The target is an antibiotic biosynthesis monooxygenase from Microbacteriaceae.

Target sequence (possibly one domain of the protein): MIVITGGVAVSPDEVAAISAAAADFAAECRKEAGNIDYRLSWDISEPNRIVLNEAWDDVPSYDLHTTQPHVAAWTTLIAAASLEAPAFTKYTATPYTP

Starting nanobody, numbered sequentially along the chain: EVQLVESGGGTVQPGGSLRLSCEVSGTDIGQYIVGWDRQAPGKQRELVATIITRHSIEYADSVKGRFAISRDKDKNTVYLEMNNLKPEDTAVYYCDVEPFLSPGDPDSRSWGQGTQVTVSS

Predicted structure:
């Protein structure tokens, strides 16, 4: 299982427009083969920071995701609004079973 | 497929100026972190200038105040204006692009064939 977490700060004036586009984008990502989950959120402590959490079955599923047209469209939108480089950490993970 | 074509290199005297251009095709540069690297003979490739976002532009310390990176999204082109050139600026200059949502992944970077800049008296 591949887990990705991270985010980026955007211009505060862009938050409302990004929220609508982010919801549609995340819903499209969750339809992709091998997606476990895809969530975009605003950080409560930094309301202009969009936070990403996503999980995929395997590396091939994640790699195919990165080539999708909806990812390119989202990238153009978020790059224009961002104040900094995004930061992401990728994990190979197994669900914790106590 | 992303393709990059650098131009504008040449030979100049110390104190001279050059403007490099990088035409990008096959994609929209708005999806990318764009920049310039250089490699002198027998040395490692080094970062020269990067546009991360319209709000965040970084330069190598050795070129700050002398070089200016810019881009034109309508022409899909990246520029490097180089002023007060010094012999140590002699190198092959490469334009590079990196997907905005995959920073630091070496397999995701693309660059062109490079353009030679020579600073000699």
């Amino acid at each position: 299982m591949i887990v990705i977490t991270g985010g980026v700060a955007v211009s505060p004036d862009e938050v409302a427009a990004i929220s609508a586009a982010a919801a549609d984008f995340a819903a499209e990502c969750r339809k992709e083969a091998g997606n476990i989950d895809y969530r975009l959120s605003w950080d409560i402590s930094e309301p202009n920071r969009i936070v990403l959490n996503e999980a995929w079955d395997d590396v091939p599923s994640y790699d195919l995701h990165t080539t999708q047209p909806h990812v390119a469209a989202w990238t153009t939108l978020i790059a224009a609004a961002s104040l900094e480089a995004p930061a992401f950490t990728k994990y190979t993970a197994t669900p914790y079973t106590p | 497929e992303v393709q990059l074509v650098e131009s504008g290199g040449g030979t100049v005297q110390p104190g001279g100026s050059l403007r490099l251009s990088c035409e990008v095709s096959g994609t929209d540069i708005g999806q990318y972190i764009v920049g310039w690297d250089r490699q002198a003979p027998g040395k490692q490739r080094e970062l020269v200038a990067t546009i991360i976002t319209r709000h965040s532009i970084e330069y190598a310390d050795s070129v700050k105040g002398r070089f200016a990176i810019s881009r034109d999204k309508d022409k899909n082109t990246v520029y490097l204006e180089m002023n007060n050139l010094k012999p140590e600026d002699t190198a092959v200059y490469y334009c590079d692009v990196e997907p905005f949502l995959s920073p630091g992944d070496p397999d995701s970077r693309s660059w062109g064939q490079g353009t030679q800049v020579t600073v000699s008296s």

All structures and binding effects described here are computed, and none comes from an experiment.

## Mutant 1: p.Gln31Gly

The binder's Gln31, in CDR1, lies against Ala72, Thr75 and Thr76 on a target helix. Removing its side chain is predicted to be harmless, though it brings no clear gain.

Gly31 only grazes the target's Thr75, Thr76 and Ala79, while the binder's Leu101 picks up a contact with target Pro86. Either the glutamine contributes little or the new contact makes up for it. The starting design remains the reference, the best design so far and the base for the next mutant.

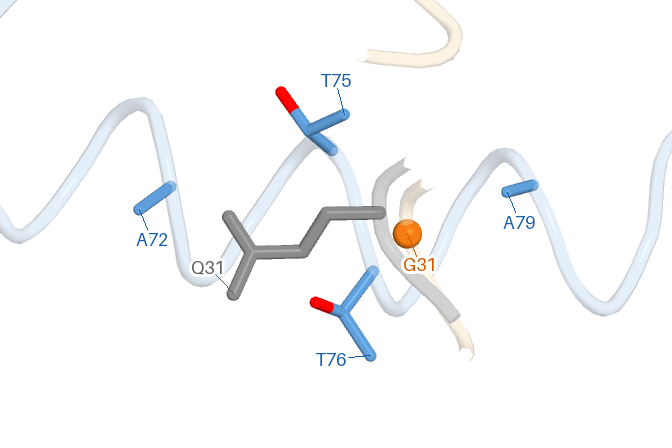
Close-up of p.Gln31Gly, with the old side chain in gray, the new one in orange, and target residues Ala72, Thr75, Thr76 and Ala79 in blue. Here and below, any dashes link polar atoms that lie close in one sampled model; some don't hold up in repeat predictions, and the text doesn't count them.

## Mutant 2: p.Ser56Lys

Ser56, in the binder's CDR2, makes only a glancing contact with Leu83 in a target loop. With lysine in its place, predicted affinity rises.

Lys56 brushes both Leu83 and the neighboring Glu84. A long, positively charged side chain may suit this acidic spot, but no salt bridge appears, and such light contacts do not fully explain the gain. Lys56 is carried forward into the reference.

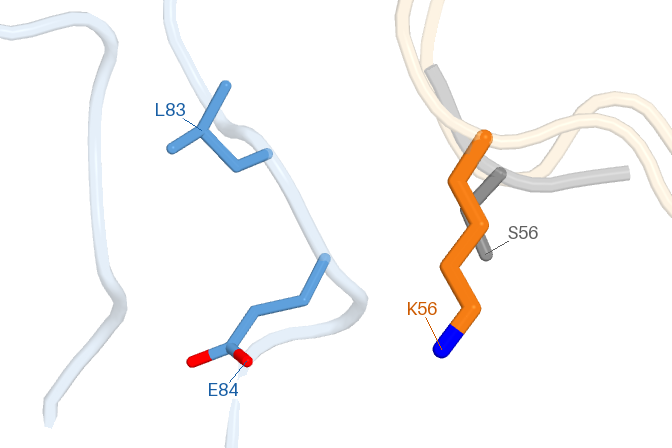
The p.Ser56Lys swap beside target Leu83 and Glu84.

## Mutant 3: p.His55Tyr/p.Phe100Ile

The binder's His55, in CDR2, hydrogen-bonds to target Ser11 and rests on Leu83. Its Phe100, in CDR3, sits against target Ile78, Ala79, Ser82 and Pro86, where a helix runs into a loop. Together the swaps are predicted to diminish binding.

The model cannot place this mutant reliably, so there are no new contacts to interpret. Tyrosine could disturb the hydrogen bond, or isoleucine could cover less surface than the phenyl ring, and this mutant cannot separate the two. Neither swap is kept.

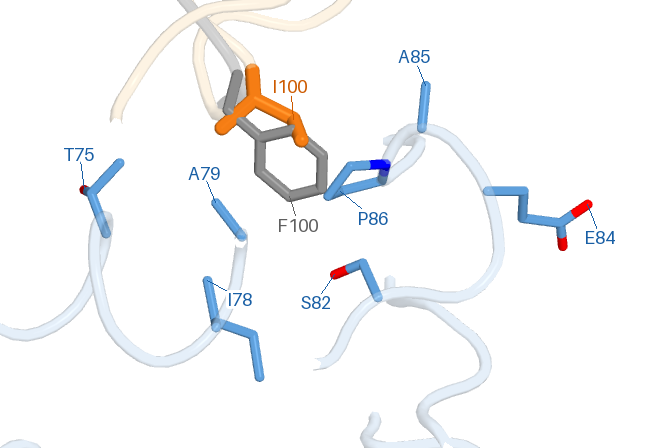
The p.Phe100Ile swap among target residues including Ile78, Ala79, Ser82 and Pro86.

## Mutant 4: p.Arg54Tyr/p.Leu101Ile

In the binder's CDR2, Arg54 forms a salt bridge with target Glu14 and a hydrogen bond to the backbone of Ala80. In CDR3, Leu101 touches the target's helical Thr75 and the strand residue Phe88. The calculation strongly disfavors this pair of swaps.

No dependable binding geometry emerges. Tyrosine lacks the charge needed for the salt bridge, and isoleucine branches closer to the backbone than leucine, which could spoil the fit. Either or both may be responsible, and the reference stands.

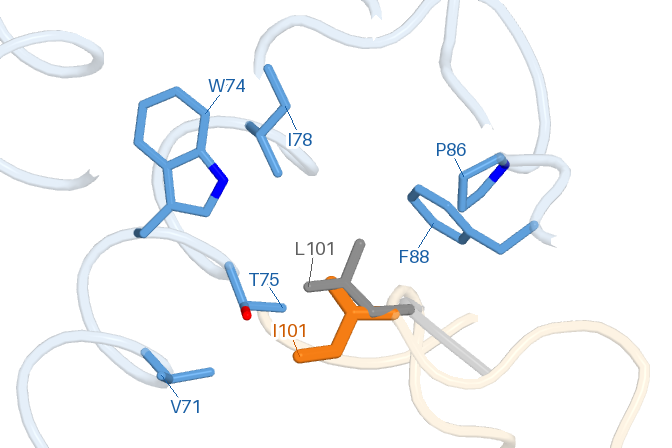
The p.Leu101Ile swap, with target Thr75, Ile78, Pro86 and Phe88 among the residues drawn.

## Mutant 5: p.Lys56Ile/p.Phe100Tyr

The binder's Lys56 lightly touches target Leu83 and Glu84, and its Phe100 covers the patch around Ile78, Ala79, Ser82 and Pro86. The double swap is predicted to destabilize the complex severely.

Where this mutant would sit is uncertain. It gives up the lysine that helped earlier, and it adds a hydroxyl to a ring in mostly nonpolar surroundings, where there may be neither room nor a hydrogen-bond partner. The blame cannot be divided, and both swaps are dropped.

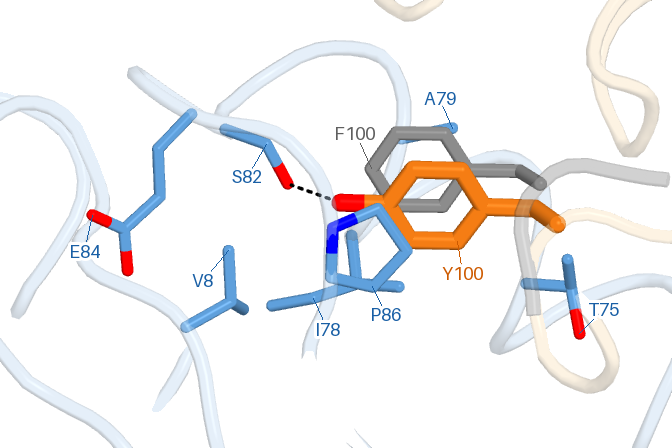
The p.Phe100Tyr swap, shown with nearby target residues including Val8, Ile78, Ala79, Ser82 and Pro86.

## Mutant 6: p.Phe100His

Here only the binder's Phe100 changes, with histidine replacing the ring that meets target Ile78, Ala79, Ser82 and Pro86. Predicted affinity falls sharply.

Again the model finds no trustworthy placement, and this time a single swap accounts for it. Histidine is aromatic, but smaller and more polar than phenylalanine. The likely lesson is that this patch needs a sizable hydrophobic surface, and that a flat ring alone is not enough. Phe100 stays.

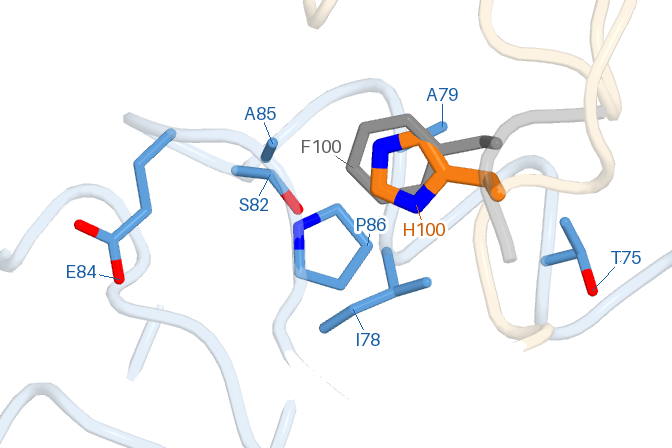
The p.Phe100His swap facing target Ile78, Ala79, Ser82 and Pro86.

## Mutant 7: p.His55Gln

The binder's His55 spans target Ser11, through a hydrogen bond, and Leu83, through side-chain packing. Glutamine at this position is disfavored by the calculation.

Gln55 merely skims Leu83 and makes no bond to Ser11, and the binder's adjacent Arg54 loses its salt bridge to target Glu14. Although glutamine can form hydrogen bonds, its flexible chain probably supports this part of CDR2 less well than a ring does. The reference is unchanged.

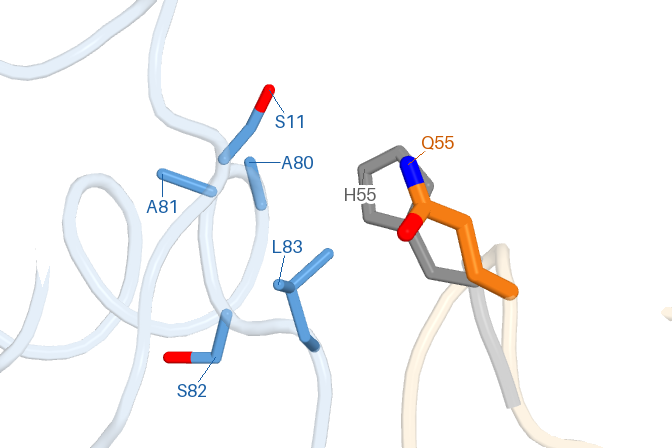
The p.His55Gln swap near target Ser11, Ser82 and Leu83.

## Mutant 8: p.His55Tyr

Tyrosine is now tested alone in place of the binder's His55, the partner of target Ser11 and Leu83. The swap is predicted to boost binding.

Tyr55 lies against both Ser11 and Leu83, without the hydrogen bond that histidine made. The larger ring apparently gains more in packing than that bond was worth. This also suggests that the loss in mutant 3 came from p.Phe100Ile. Tyr55 joins Lys56 in the reference.

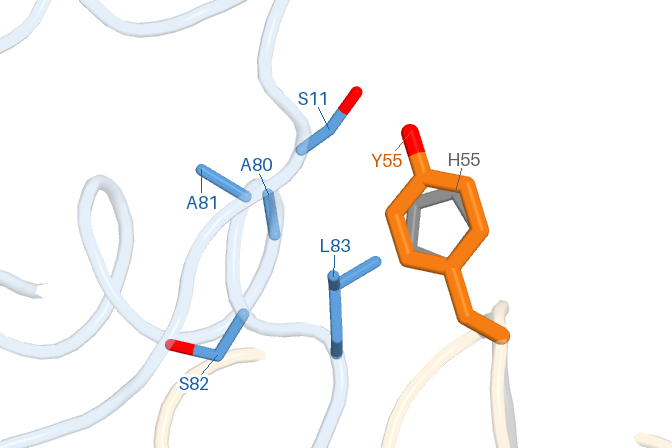
The p.His55Tyr swap near target Ser11, Ser82 and Leu83.

## Mutant 9: p.Pro99Asp/p.Ser102Phe

Pro99 and Ser102 flank the binder's Phe100 and Leu101 in CDR3, and neither has a lasting contact with the target. Changing both is predicted to stabilize the complex.

Phe102 reaches a new helical patch made of target Tyr62, Thr66 and Val71, while Asp99 just brushes Thr75. The rest of CDR3 also makes fresh contacts: Phe100 with target Ala85, Leu101 with Ile78, and Asp105 with Lys90 through a salt bridge. The binder's Gln31 lets go of target Thr76, and its Pro103 leaves Pro86.

Burying the new ring is a plausible source of the gain, but removing a proline may also let the loop settle differently, so neither swap can take sole credit. Both enter the reference.

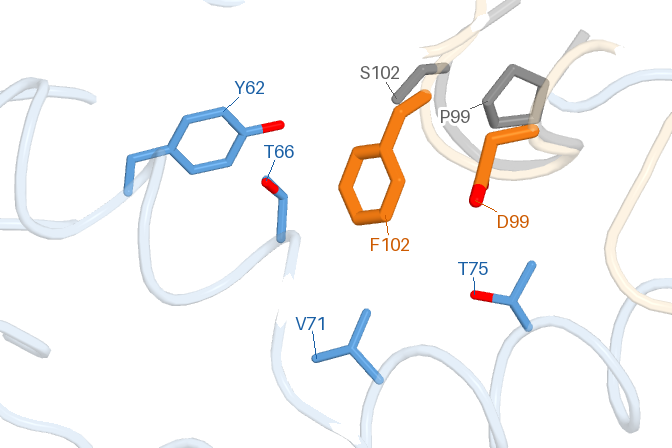
The p.Pro99Asp/p.Ser102Phe swaps with target Tyr62, Thr66, Val71 and Thr75.

## Mutant 10: p.Tyr55Pro

In the current reference, the binder's Tyr55 rests on target Ser11, Ser82 and Leu83. Proline here is predicted to be very harmful.

Pro55 retains only a faint contact with Ser82, and the damage spreads along CDR2. The binder's Thr53 loses its hydrogen bond to the target's Ser82 backbone, and Arg54 loses its links to both Glu14 and Ala80. Besides removing the aromatic surface, proline restricts the backbone and probably pulls these neighbors out of position. Tyr55 is retained.

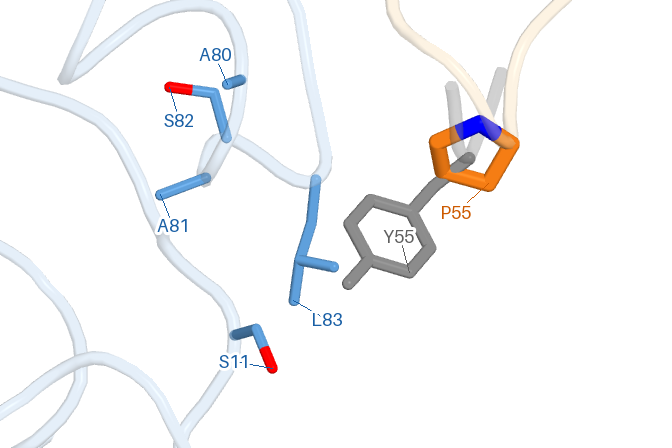
The p.Tyr55Pro swap alongside target Ser11, Ala80, Ser82 and Leu83.

## Mutant 11: p.Phe100Ile

The binder's Phe100 now contacts target Ile78, Ala79, Ser82, Ala85 and Pro86. With isoleucine as the only change, the calculation predicts a large drop in affinity.

Ile100 holds on to just Ala79 and Pro86. The binder's Leu101 also comes away from target Ile78, and Phe102 from Val71. Hydrophobicity alone is therefore unlikely to suffice: taken with the histidine result, the site seems to need a ring that is both broad and nonpolar, which may also steady the adjoining residues. The swap is discarded.

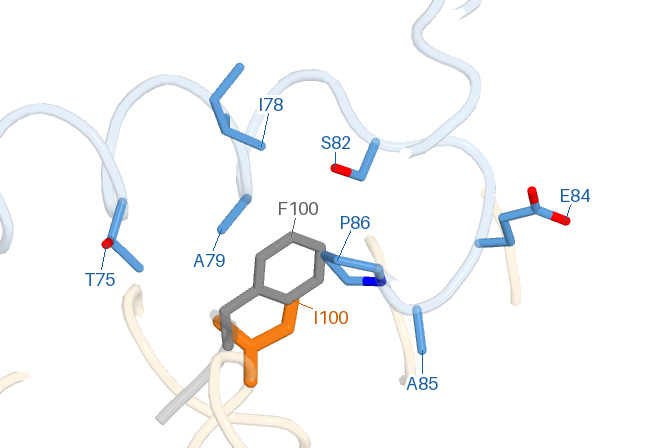
The p.Phe100Ile swap with target Ile78, Ala79, Ser82, Ala85 and Pro86.

## Mutant 12: p.Thr53Val/p.Asp105Ser

The binder's Thr53, in CDR2, hydrogen-bonds to the backbone of target Ser82 and nestles against Ser82 and Glu84. Asp105, in CDR3, pairs with the target's strand residue Lys90. These swaps are predicted to diminish binding greatly.

The modelled complex is too uncertain to yield contacts. Valine has threonine's shape without its hydroxyl, and serine lacks aspartate's charge, so each swap plausibly removes a polar anchor. Their separate costs are unknown, and neither is carried forward.

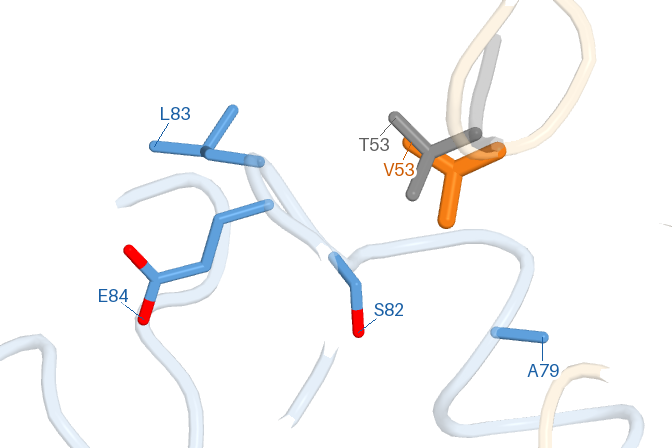
The p.Thr53Val swap next to target Ala79, Ser82, Leu83 and Glu84.

## Mutant 13: p.Tyr55His/p.Phe102Leu

The binder's Tyr55 covers target Ser11, Ser82 and Leu83, while its Phe102 meets Tyr62, Thr66 and Val71. Predicted affinity falls with these two smaller side chains.

His55 restores the hydrogen bond to Ser11 and still touches Leu83, but Leu102 reaches only Thr66. The binder's Pro103 returns to target Pro86, and Phe100 loses Ala85. Histidine already trailed tyrosine in mutant 8, so it probably explains some of the decline. Leucine's poorer coverage may add to it, though that is not tested separately. The reference keeps Tyr55 and Phe102.

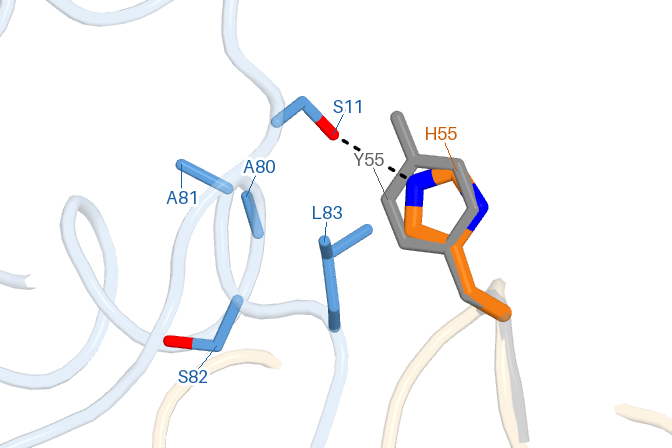
The p.Tyr55His swap close to target Ser11, Ser82 and Leu83.

## Mutant 14: p.Thr53Ser

This swap removes a methyl group from the binder's Thr53, which bonds to the target's Ser82 backbone and fits against Ser82 and Glu84. It is predicted to destabilize the complex.

Ser53 keeps the hydrogen bond but leans on Ala80 instead, and the surrounding contacts shift. The binder's Ile52 moves from target Ala85 to Ser82 and Glu84, and Ile33 takes up Ala85. Arg54 loses its bond to the Ala80 backbone, and Gln31 leaves Thr75. Threonine's methyl group seems to help hold the loop in register, which a hydroxyl alone does less well. Thr53 remains.

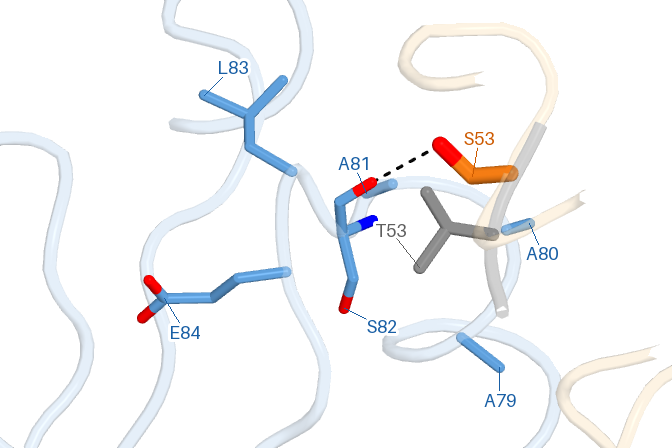
The p.Thr53Ser swap amid target Ala80, Ser82 and Glu84.

## Mutant 15: p.Gly30Asp

Gly30, in the binder's CDR1, is only loosely in touch with target Thr76 and Ala79. Aspartate leaves predicted affinity essentially unchanged.

Asp30 grazes the same residues, along with Thr75, and forms no salt bridge or hydrogen bond with the target. The position probably lies at the rim of the interface, where a charge can stay in water. With no clear gain, the swap is not adopted.

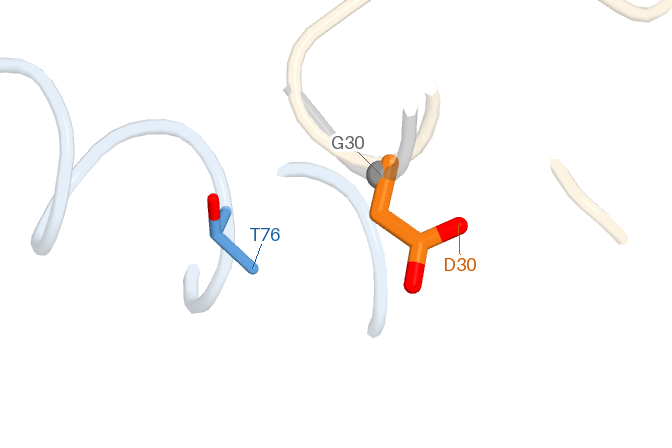
The p.Gly30Asp swap opposite target Thr76.

## Mutant 16: p.Tyr55Arg/p.Leu101Gln

The binder's Tyr55 sits on target Ser11, Ser82 and Leu83. Its Leu101 occupies a largely hydrophobic site between helix and strand, lined by Thr75, Ile78, Pro86 and Phe88. The combination is heavily disfavored by the calculation.

Arg55 still lies against Ser11 and Leu83 and adds a hydrogen bond to the Ala80 backbone. Gln101, however, only skims Val71, Thr75 and Phe88. The binder's Phe102 loses target Tyr62 and Val71, while Pro103 regains Pro86. The contacts point to a polar amide loosening CDR3, although a cost from arginine cannot be excluded. Neither swap is kept.

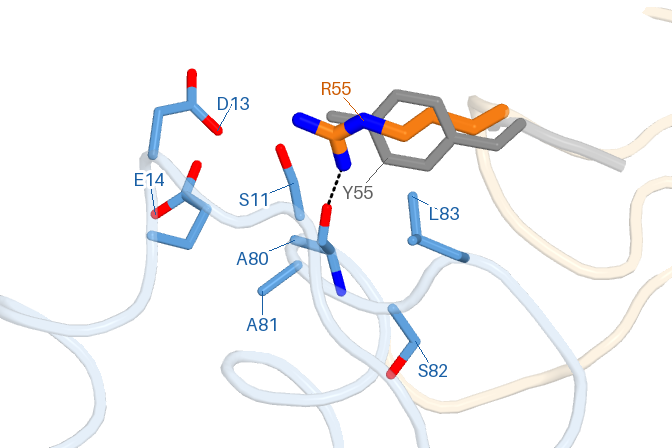
The p.Tyr55Arg swap, with target Ser11, Glu14, Ala80 and Leu83 among the residues shown.

## The resulting design

The best design overall is mutant 9, which differs from the start by p.His55Tyr/p.Ser56Lys/p.Pro99Asp/p.Ser102Phe. Its predicted binding is far better than that of the starting nanobody, and its interface is modelled with confidence.

Final sequence: EVQLVESGGGTVQPGGSLRLSCEVSGTDIGQYIVGWDRQAPGKQRELVATIITRYKIEYADSVKGRFAISRDKDKNTVYLEMNNLKPEDTAVYYCDVEDFLFPGDPDSRSWGQGTQVTVSS

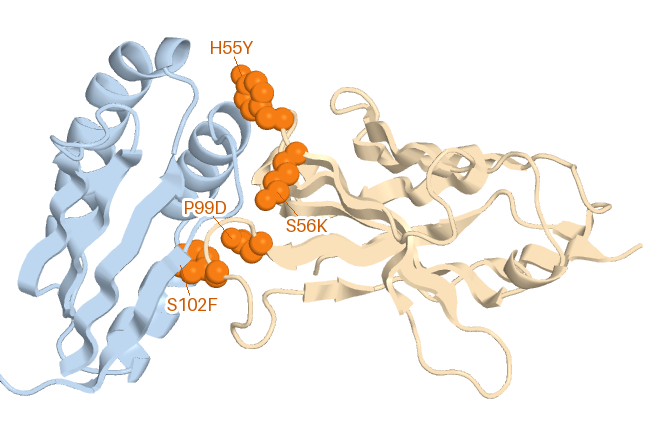
The whole final complex, with the target in pale blue, the binder in pale orange, and the side chains that differ from the start as orange spheres.

## What the predictions favor

The predictions favor a binder that combines hydrophobic packing from CDR3 with a well-positioned CDR2. The clearest need is phenylalanine at binder position 100, over the target surface from Ile78 to Pro86. Beside it, Leu101 fills the site between target Ile78 and Phe88, Phe102 extends to Tyr62, Thr66 and Val71, and Asp105 pairs with Lys90. These residues, like Asp99, are supported only by mutants with paired swaps.

In CDR2, the calculation prefers threonine at position 53, with a hydroxyl for the target's Ser82 backbone and a methyl for packing. It favors tyrosine at 55, against target Ser11 and Leu83, and lysine at 56, which rests on Glu84 in the final model. Arg54 supplies a positive charge for target Glu14 and appears worth keeping, though it is never changed alone. CDR1 positions 30 and 31 look tolerant, judging from one swap at each.

The predictions argue against a smaller or more polar residue at binder position 100, proline or glutamine at 55, and serine at 53. More tentatively, they discourage a polar side chain at 101 and the removal of the charges at 54 and 105.